# Nanobody substitutions at the surface of a Stutzerimonas STAS domain

The starting design was a 112-residue nanobody (VHH) that had no reliably predicted position on its target, a STAS domain-containing protein from Stutzerimonas.

Target sequence: MSEVNKRTCVPLEGPLTIYTAADSKAALLPLIQPELELEFDLTLVDEVDCAGLQLLILAGREAKRLGGQLILTHHSPAVIAALELSGLGSVLGNPSANGQLAGEAS

Starting nanobody: EVQLVESGGGLVQAGGSLRLSCVASGIGASLNVMAWYRQPPGNERDWVATIYRKIIKYADSVKGRFTVSRDNAKNTLYLQMNSLEPEDTATYYCWDVTRNIWGQGTLVTVSS

Here is the predicted structure of the unmutated complex.
């Protein structure tokens, strides 16, 4: 089976924080499949802290390990602010471009 | 083991509508992240839509014409296809993204 067009966009919503991290990990990490281009649409992510950012980094690393890619798009104001506070903008995505930075999450 | 079975495909004239179903069955069957894909004759599978919780994202080519819904009590995912055109002709697959399980597909043919 050809995997050239195997790209799935998953719209995330709600907080990605220390308080939701276990549930978010359980829901999101199984979505990472071999050779899958997985897009997380961040439009509706209304709160994020360092734990949330670390989960996104983990997801990106796992996607790369399995020969796929995690793509983050439509960074919400909450995500942009968290990236600025943490200094992780270069790792998780540049909001000014259609952020194709999943391969840099390490 | 969980299995996915699509149904509802068939021949329809351009401008018409069809509703596809995808039933998940087996021990532990439940819907989490689900997607619809389609494979036009002689081409690769193309993403159509994804549903996660209550949020649905559609490919640009089907926005406004296709609607995804689900009935968790019946473990069934639906694809309502309206305003069909010949370029929508394809075998349609549901995909349990979480379990990486594909259905066997249902053929939709749209005649001009």
């Amino acid at each position: 089976m050809s995997e050239v067009n195997k790209r799935t966009c998953v719209p995330l919503e709600g907080p990605l924080t220390i308080y939701t991290a276990a549930d978010s990990k359980a829901a999101l990490l199984p979505l990472i499949q071999p050779e899958l281009e997985l897009e997380f649409d961040l439009t509706l992510v209304d709160e994020v802290d360092c734990a949330g950012l670390q989960l996104l980094i983990l997801a990106g690393r796992e996607a790369k390990r399995l020969g796929g890619q995690l793509i983050l798009t439509h960074h919400s104001p909450a995500v942009i602010a968290a990236l600025e506070l943490s200094g992780l903008g270069s790792v998780l995505g540049n909001p000014s471009a259609n952020g194709q930075l999943a391969g840099e999450a390490s | 083991e969980v299995q996915l079975v699509e149904s509802g495909g068939g021949l329809v004239q351009a401008g018409g509508s069809l509703r596809l179903s995808c039933v998940a069955s087996g021990i532990g069957a439940s819907l989490n992240v689900m997607a619809w894909y389609r494979q036009p004759p002689g081409n690769e599978r193309d993403w159509v839509a994804t549903i996660y919780r209550k949020i649905i994202k559609y490919a640009d080519s089907v926005k406004g014409r296709f609607t995804v819904s689900r009935d968790n009590a019946k473990n069934t995912l639906y694809l309502q296809m309206n305003s069909l055109e010949p370029e929508d002709t394809a075998t349609y697959y549901c995909w349990d993204v979480t379990r990486n399980i594909w259905g066997q597909g249902t053929l939709v043919t749209v005649s001009s």

All structures and binding changes were computed rather than measured, with each variant judged by how a structure prediction model rated its interface. Each candidate was made from, and compared with, the parent sequence, meaning the best design up to that point. All substitutions were in the nanobody, whose residues are numbered sequentially and not by an antibody scheme.

## The CDR2 and CDR1 loops

The first candidate carried p.Thr50Gln in CDR2, where the threonine had no contacts that could be assigned. It ranked worse and was set aside. Its placement was as uncertain as before, so no contact explained the cost of the longer polar side chain.

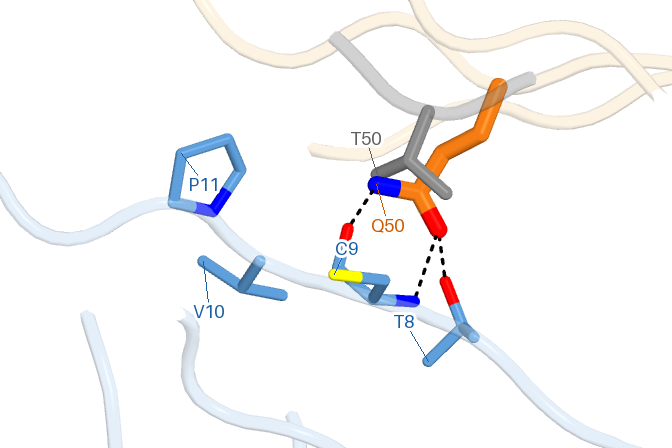
The p.Thr50Gln site near target Thr8, Cys9, Val10 and Pro11, with the old side chain in gray, the new one in orange and target residues in blue. These views use one predicted model apiece and draw its polar contacts as dashes; a bond that most other predictions lack is treated as absent in the text.

Next, p.Tyr52Val + p.Arg53Leu replaced an aromatic and a charged CDR2 residue, neither with a known partner, by aliphatic ones. Predicted affinity decreased. The complex remained poorly defined, and the effects of the two substitutions could not be separated.

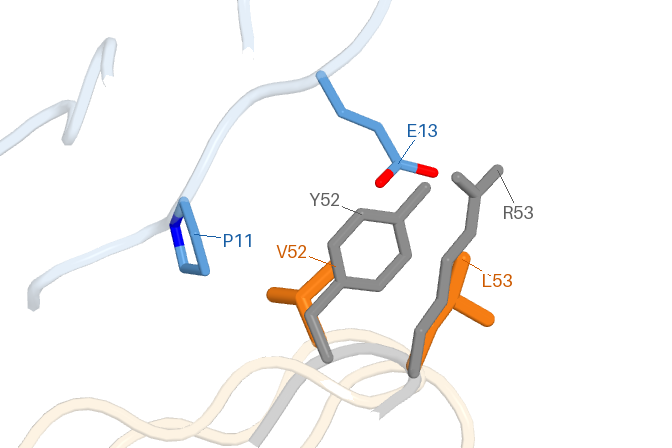
The p.Tyr52Val + p.Arg53Leu sites with target Pro11 and Glu13, the old binder laid onto the new pose.

In CDR1, p.Ser30Asn exchanged a small polar residue, also without assignable contacts, for a somewhat larger one. The predicted effect was neutral, and the starting design remained the parent sequence. Asn30 made no consistent contact with the target, which suggested that it lay outside the interface.

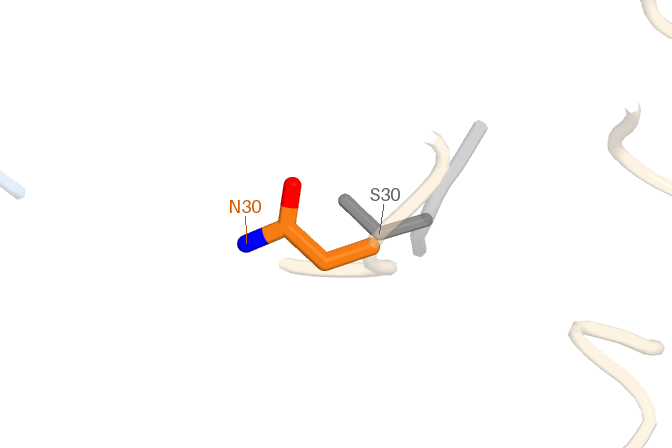
The p.Ser30Asn site, with no target residue close enough to be drawn.

## The CDR3 loop

The substitution p.Thr98Phe put an aromatic ring in place of a CDR3 threonine with no established partner. It was computed to be favorable, and the candidate became the parent sequence. The nanobody now had a defined position, with Phe98 resting against Ala27, Pro30 and Leu31 of a target helix. These side chains form a nonpolar patch, which a broad ring could probably cover more fully than a short, hydroxyl-bearing threonine.

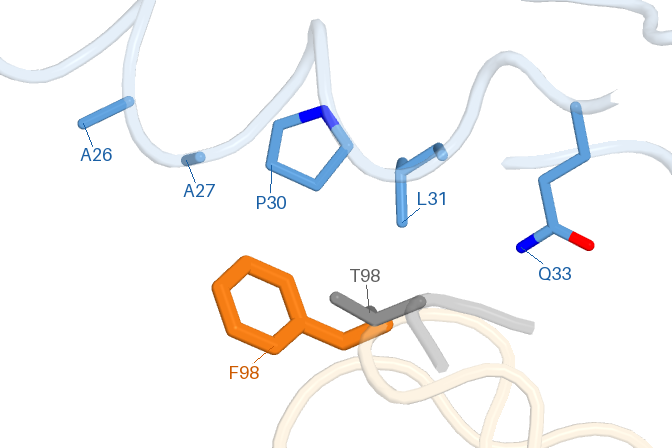
The p.Thr98Phe site with target Ala26, Ala27, Pro30, Leu31 and Gln33.

Two CDR3 aromatics were then replaced in p.Trp95Met + p.Phe98Asn. Trp95 had lain against target Thr8, Gln33 and Leu36, and Phe98 against the helical patch. The combination was predicted to diminish binding and was dropped. The model no longer settled on a placement, plausibly because less nonpolar surface could be buried, although either substitution could have been responsible.

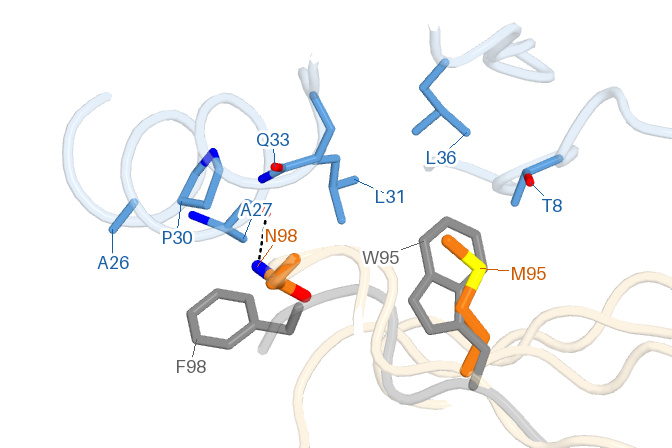
The p.Trp95Met + p.Phe98Asn sites with target Thr8, Ala27, Pro30, Leu31, Gln33 and Leu36.

## CDR2 and the target strand

The candidate with p.Tyr52Ala lacked a ring that had contacted target Val10, Pro11 and Leu12, at the end of a strand and the start of the following loop. Predicted affinity decreased sharply, and the parent sequence was kept. The docking became uncertain, suggesting that position 52 needed a side chain long enough to reach this segment.

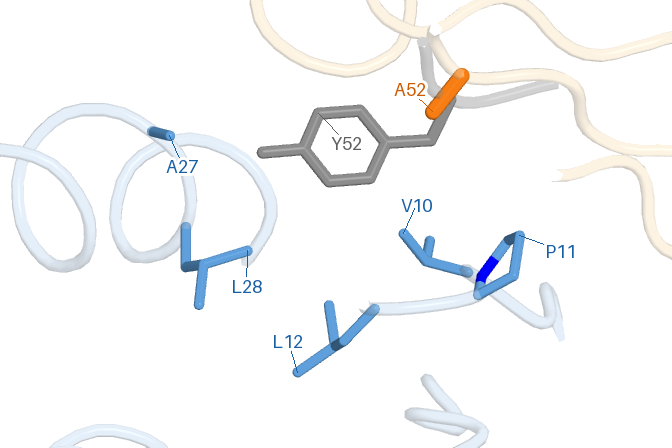
The p.Tyr52Ala variant laid onto the earlier design's pose, with target Val10, Pro11, Leu12, Ala27 and Leu28.

Binder Lys57 lay along target Cys9 and Pro11 and formed a salt bridge with Asp41; p.Lys57Ser made it short and uncharged. This was computed to be strongly unfavorable, and no dependable arrangement remained. Serine presumably could supply neither the hydrocarbon stem that covered the strand nor the charge that paired with the aspartate.

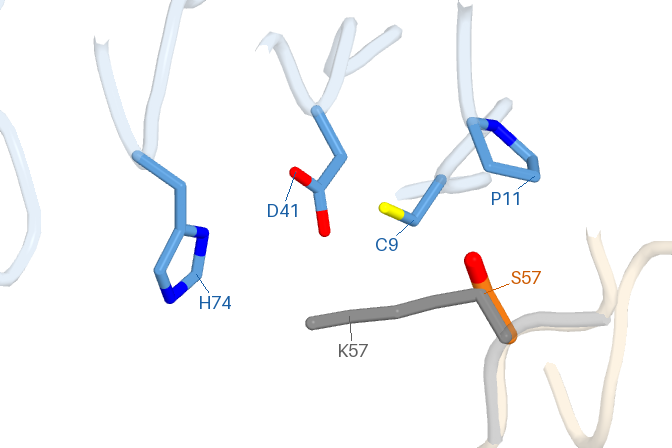
The p.Lys57Ser variant laid onto the earlier design's pose, with target Cys9, Pro11, Asp41 and His74.

With p.Ile55Tyr, a phenol ring replaced an isoleucine that touched target Pro11 and Leu44. The candidate ranked far worse and could not be placed with confidence. The ring may have been hard to accommodate alongside the CDR2 residues of this particular parent sequence, but the contacts did not establish a cause.

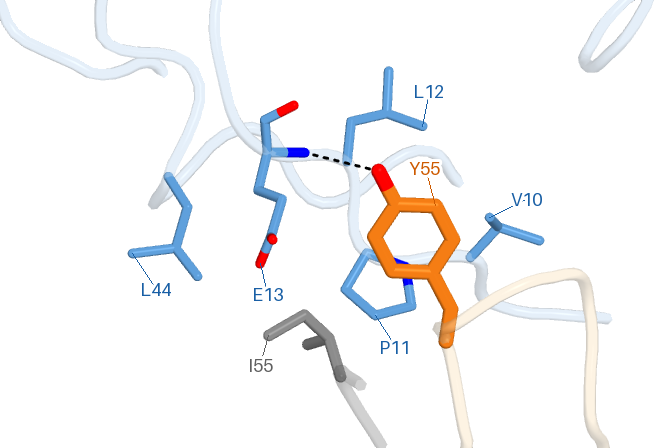
The p.Ile55Tyr site with target Val10, Pro11, Leu12, Glu13 and Leu44.

The adjacent substitution, p.Ile56Phe, enlarged a residue that only grazed target Pro11. Its predicted effect was strongly negative, and the binding mode was lost. So marginal a contact did not account for this, though the isoleucine may have helped hold CDR2 in shape.

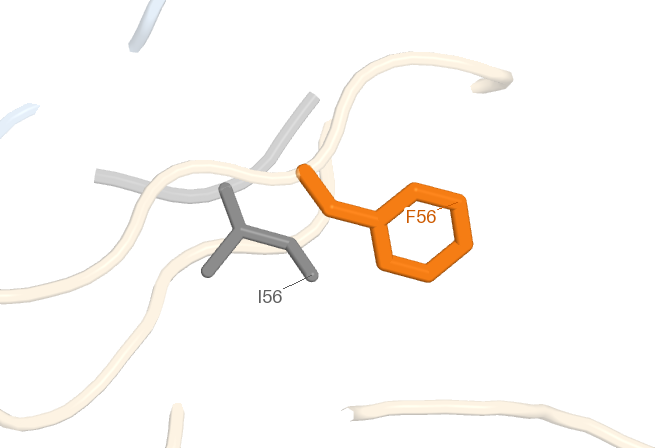
The p.Ile56Phe site, with no target residue near enough to be shown.

## CDR2 and CDR3 side by side

In p.Lys57Gly + p.Phe98Thr, the binder gave up the lysine that met target Cys9, Pro11 and Asp41, along with the ring that covered Ala27, Pro30 and Leu31. The pair was predicted to diminish binding greatly and was not retained. The complex was again ill-defined. This agreed with the earlier single substitutions at both positions, although the loss could not be apportioned between them.

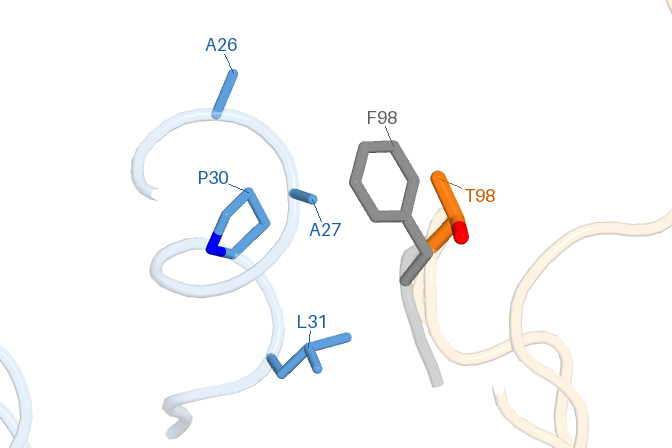
The p.Phe98Thr site of the double variant, laid onto the earlier design's pose, with target Ala26, Ala27, Pro30 and Leu31.

The substitution p.Ile55Leu kept the size of the side chain beside target Pro11 and Leu44 but moved its branch point outward. Predicted affinity increased, making this the new parent sequence. Leu55 retained both partners and also reached target Leu12 and Glu13, so its shape may have suited that loop better. The neighboring contacts shifted as well: binder Thr50 and Tyr52 no longer rested on Pro11, nor Arg53 on Glu13.

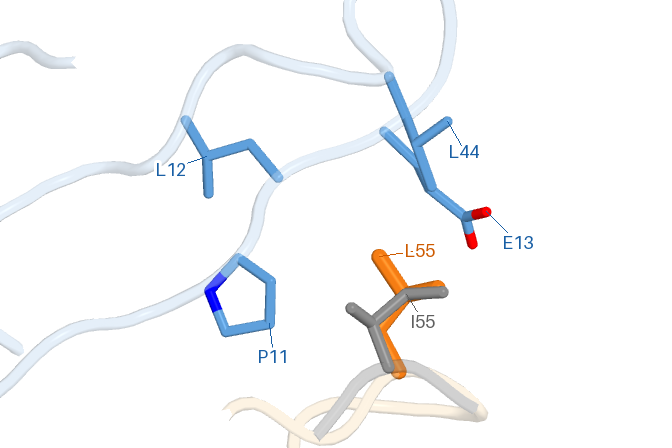
The p.Ile55Leu site with target Pro11, Leu12, Glu13 and Leu44.

In CDR3, p.Val97Ile added one carbon to a residue that touched target Leu31 and formed a backbone hydrogen bond to Gln33. The candidate ranked better and was carried forward. Ile97 kept the same interactions, perhaps filling the space beside Leu31 more completely. Elsewhere, framework Trp47 gained a backbone-to-backbone hydrogen bond with target Asn5, while binder Thr50 lost its packing against Cys9. A small adjustment of the whole interface may therefore have contributed.

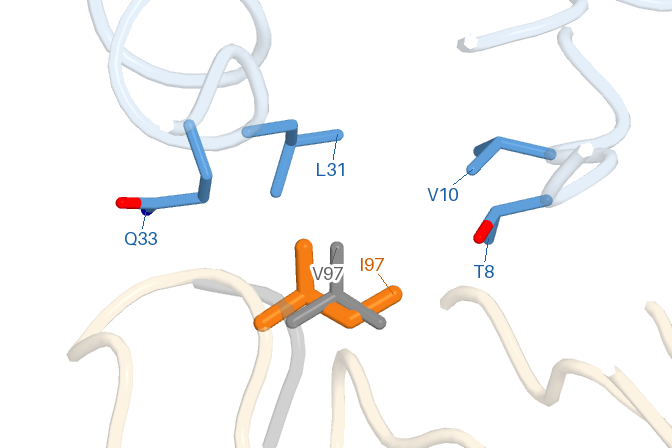
The p.Val97Ile site with target Thr8, Val10, Leu31 and Gln33.

## CDR2 and CDR1 around target Val10 and Pro11

Binder Thr50 was hydrogen-bonded to the backbone of target Cys9 and lay against Val10 when p.Thr50Trp was introduced. The substitution was computed to be highly unfavorable, leaving the nanobody without a clear position. Together with the earlier glutamine result, this suggested a tight site where a small hydroxyl-bearing residue could approach the strand and longer ones could not.

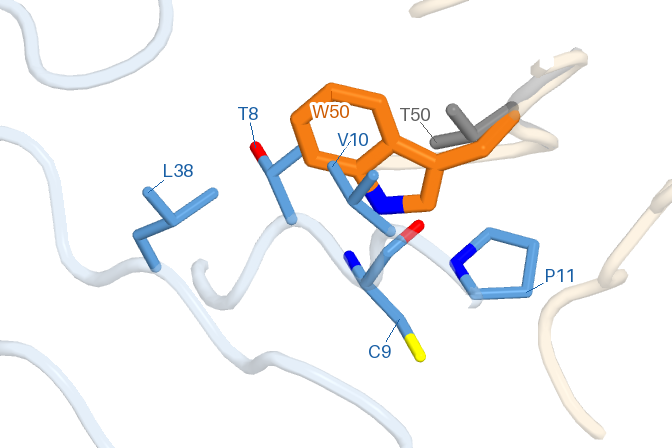
The p.Thr50Trp variant laid onto the earlier design's pose, with target Thr8, Cys9, Val10, Pro11 and Leu38.

The same large side chain was tested in p.Leu55Trp, replacing a leucine then in contact with target Pro11, Glu13 and Leu44. This candidate ranked far worse, and the parent sequence stood. No trustworthy complex was obtained, possibly because the fused rings were too wide for the space among these residues.

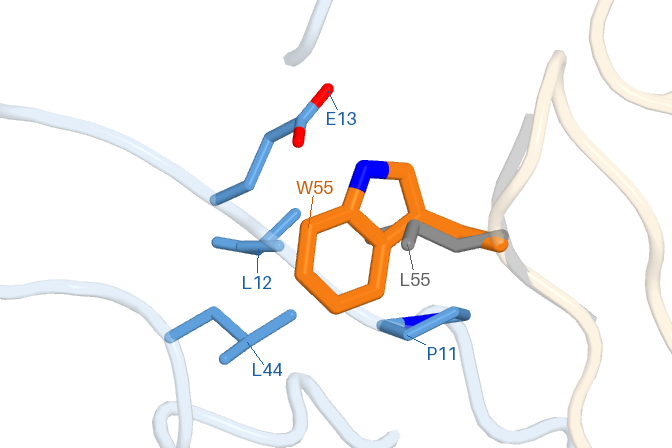
The p.Leu55Trp variant laid onto the earlier design's pose, with target Pro11, Leu12, Glu13 and Leu44.

Two arginines entered CDR2 with p.Tyr52Arg + p.Lys57Arg. In the parent sequence, Tyr52 touched target Val10, Pro11 and Leu31, while Lys57 lay along Cys9 and Pro11 and paired with Asp41. The combination was predicted to boost binding, and both substitutions were adopted. Arg52 gave up Val10 and Leu31 but stayed against Pro11 and hydrogen-bonded to its backbone. Arg57 preserved the lysine's contacts, including the salt bridge. Arginine's long stem and hydrogen-bonding tip plausibly suited both sites, but neither substitution was tested alone.

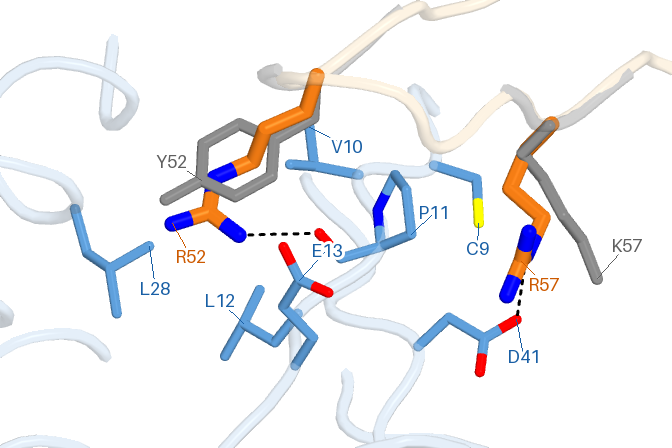
The p.Tyr52Arg + p.Lys57Arg sites with target Cys9, Val10, Pro11, Leu12, Glu13, Leu28 and Asp41.

In CDR1, p.Val33Met lengthened a residue that sat against both Val10 of the target strand and Leu31 of the helix. Predicted affinity decreased steeply, and the candidate was discarded. Its placement was unresolved. Since methionine is also nonpolar, the likelier problem was shape, with compact valine fitting a junction that the longer chain crowded.

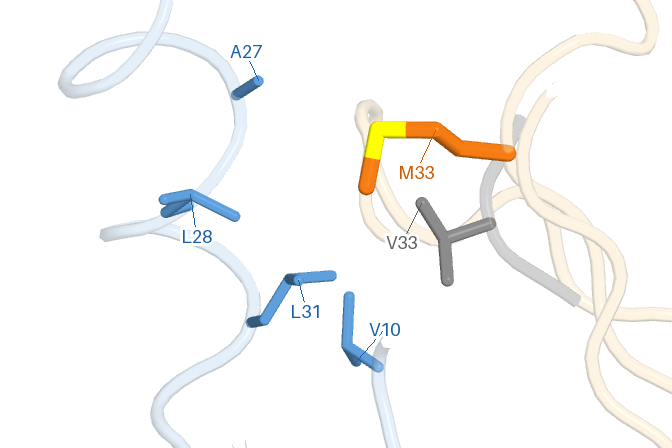
The p.Val33Met site with target Val10, Ala27, Leu28 and Leu31.

Tyrosine returned to position 55 with p.Leu55Tyr, in place of the leucine touching target Pro11, Glu13 and Leu44. The candidate ranked about the same, so the parent sequence was retained. Tyr55 kept these partners. Elsewhere, binder Thr50 regained packing against target Cys9, Arg52 formed a salt bridge with Glu13, and Arg57 added packing against Asp41, all without a net predicted gain. The contrast with p.Ile55Tyr suggested that tolerance of tyrosine depended on the rest of the binder, which had since changed at positions 52, 57 and 97.

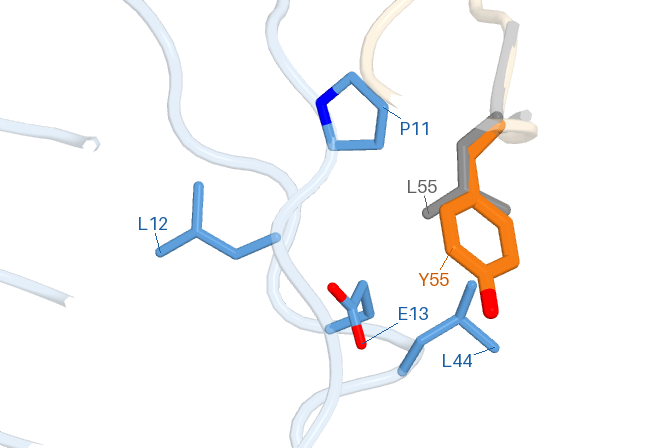
The p.Leu55Tyr site with target Pro11, Leu12, Glu13 and Leu44.

## The complete interface

The best design carried p.Tyr52Arg + p.Ile55Leu + p.Lys57Arg + p.Val97Ile + p.Thr98Phe. It ranked far better than the starting design, and its interface was predicted with confidence.

Final nanobody: EVQLVESGGGLVQAGGSLRLSCVASGIGASLNVMAWYRQPPGNERDWVATIRRKLIRYADSVKGRFTVSRDNAKNTLYLQMNSLEPEDTATYYCWDIFRNIWGQGTLVTVSS

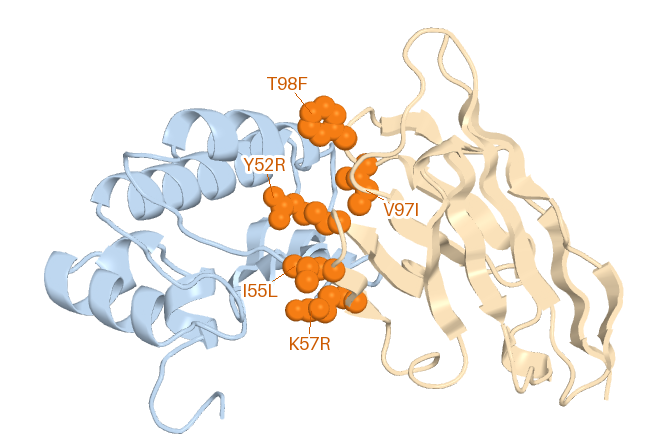
The whole final complex, with the target in pale blue, the binder in pale orange and the side chains that differ from the start as orange spheres.

On the target's helix and the loop after it, the predictions favored nonpolar cover from CDR3: an aromatic ring at position 98 over Ala27, Pro30 and Leu31, and isoleucine at 97 beside Leu31. Binder Trp95 lay against Gln33 and Leu36, and Asn100 hydrogen-bonded to Gln33.

Along the target strand, they favored small residues at the close approaches, namely binder Thr50 at the Cys9 backbone and Val33 between Val10 and Leu31. Around target Pro11, they favored a long side chain at 52, leucine at 55, and a long, positively charged residue at 57 to reach Asp41. Binder Arg53 paired with target Glu13, while framework Tyr37 hydrogen-bonded to Thr8 and Trp47 lay along Arg7, Thr8 and Cys9, though none of these binder residues was varied alone.

The predictions argued against enlarging binder positions 33, 50 or 56, shortening 52 or 57, placing a small polar residue at 98, or using tryptophan at 55. Tyrosine at 55 was tolerated only in the later background, and even there it offered no predicted advantage over leucine.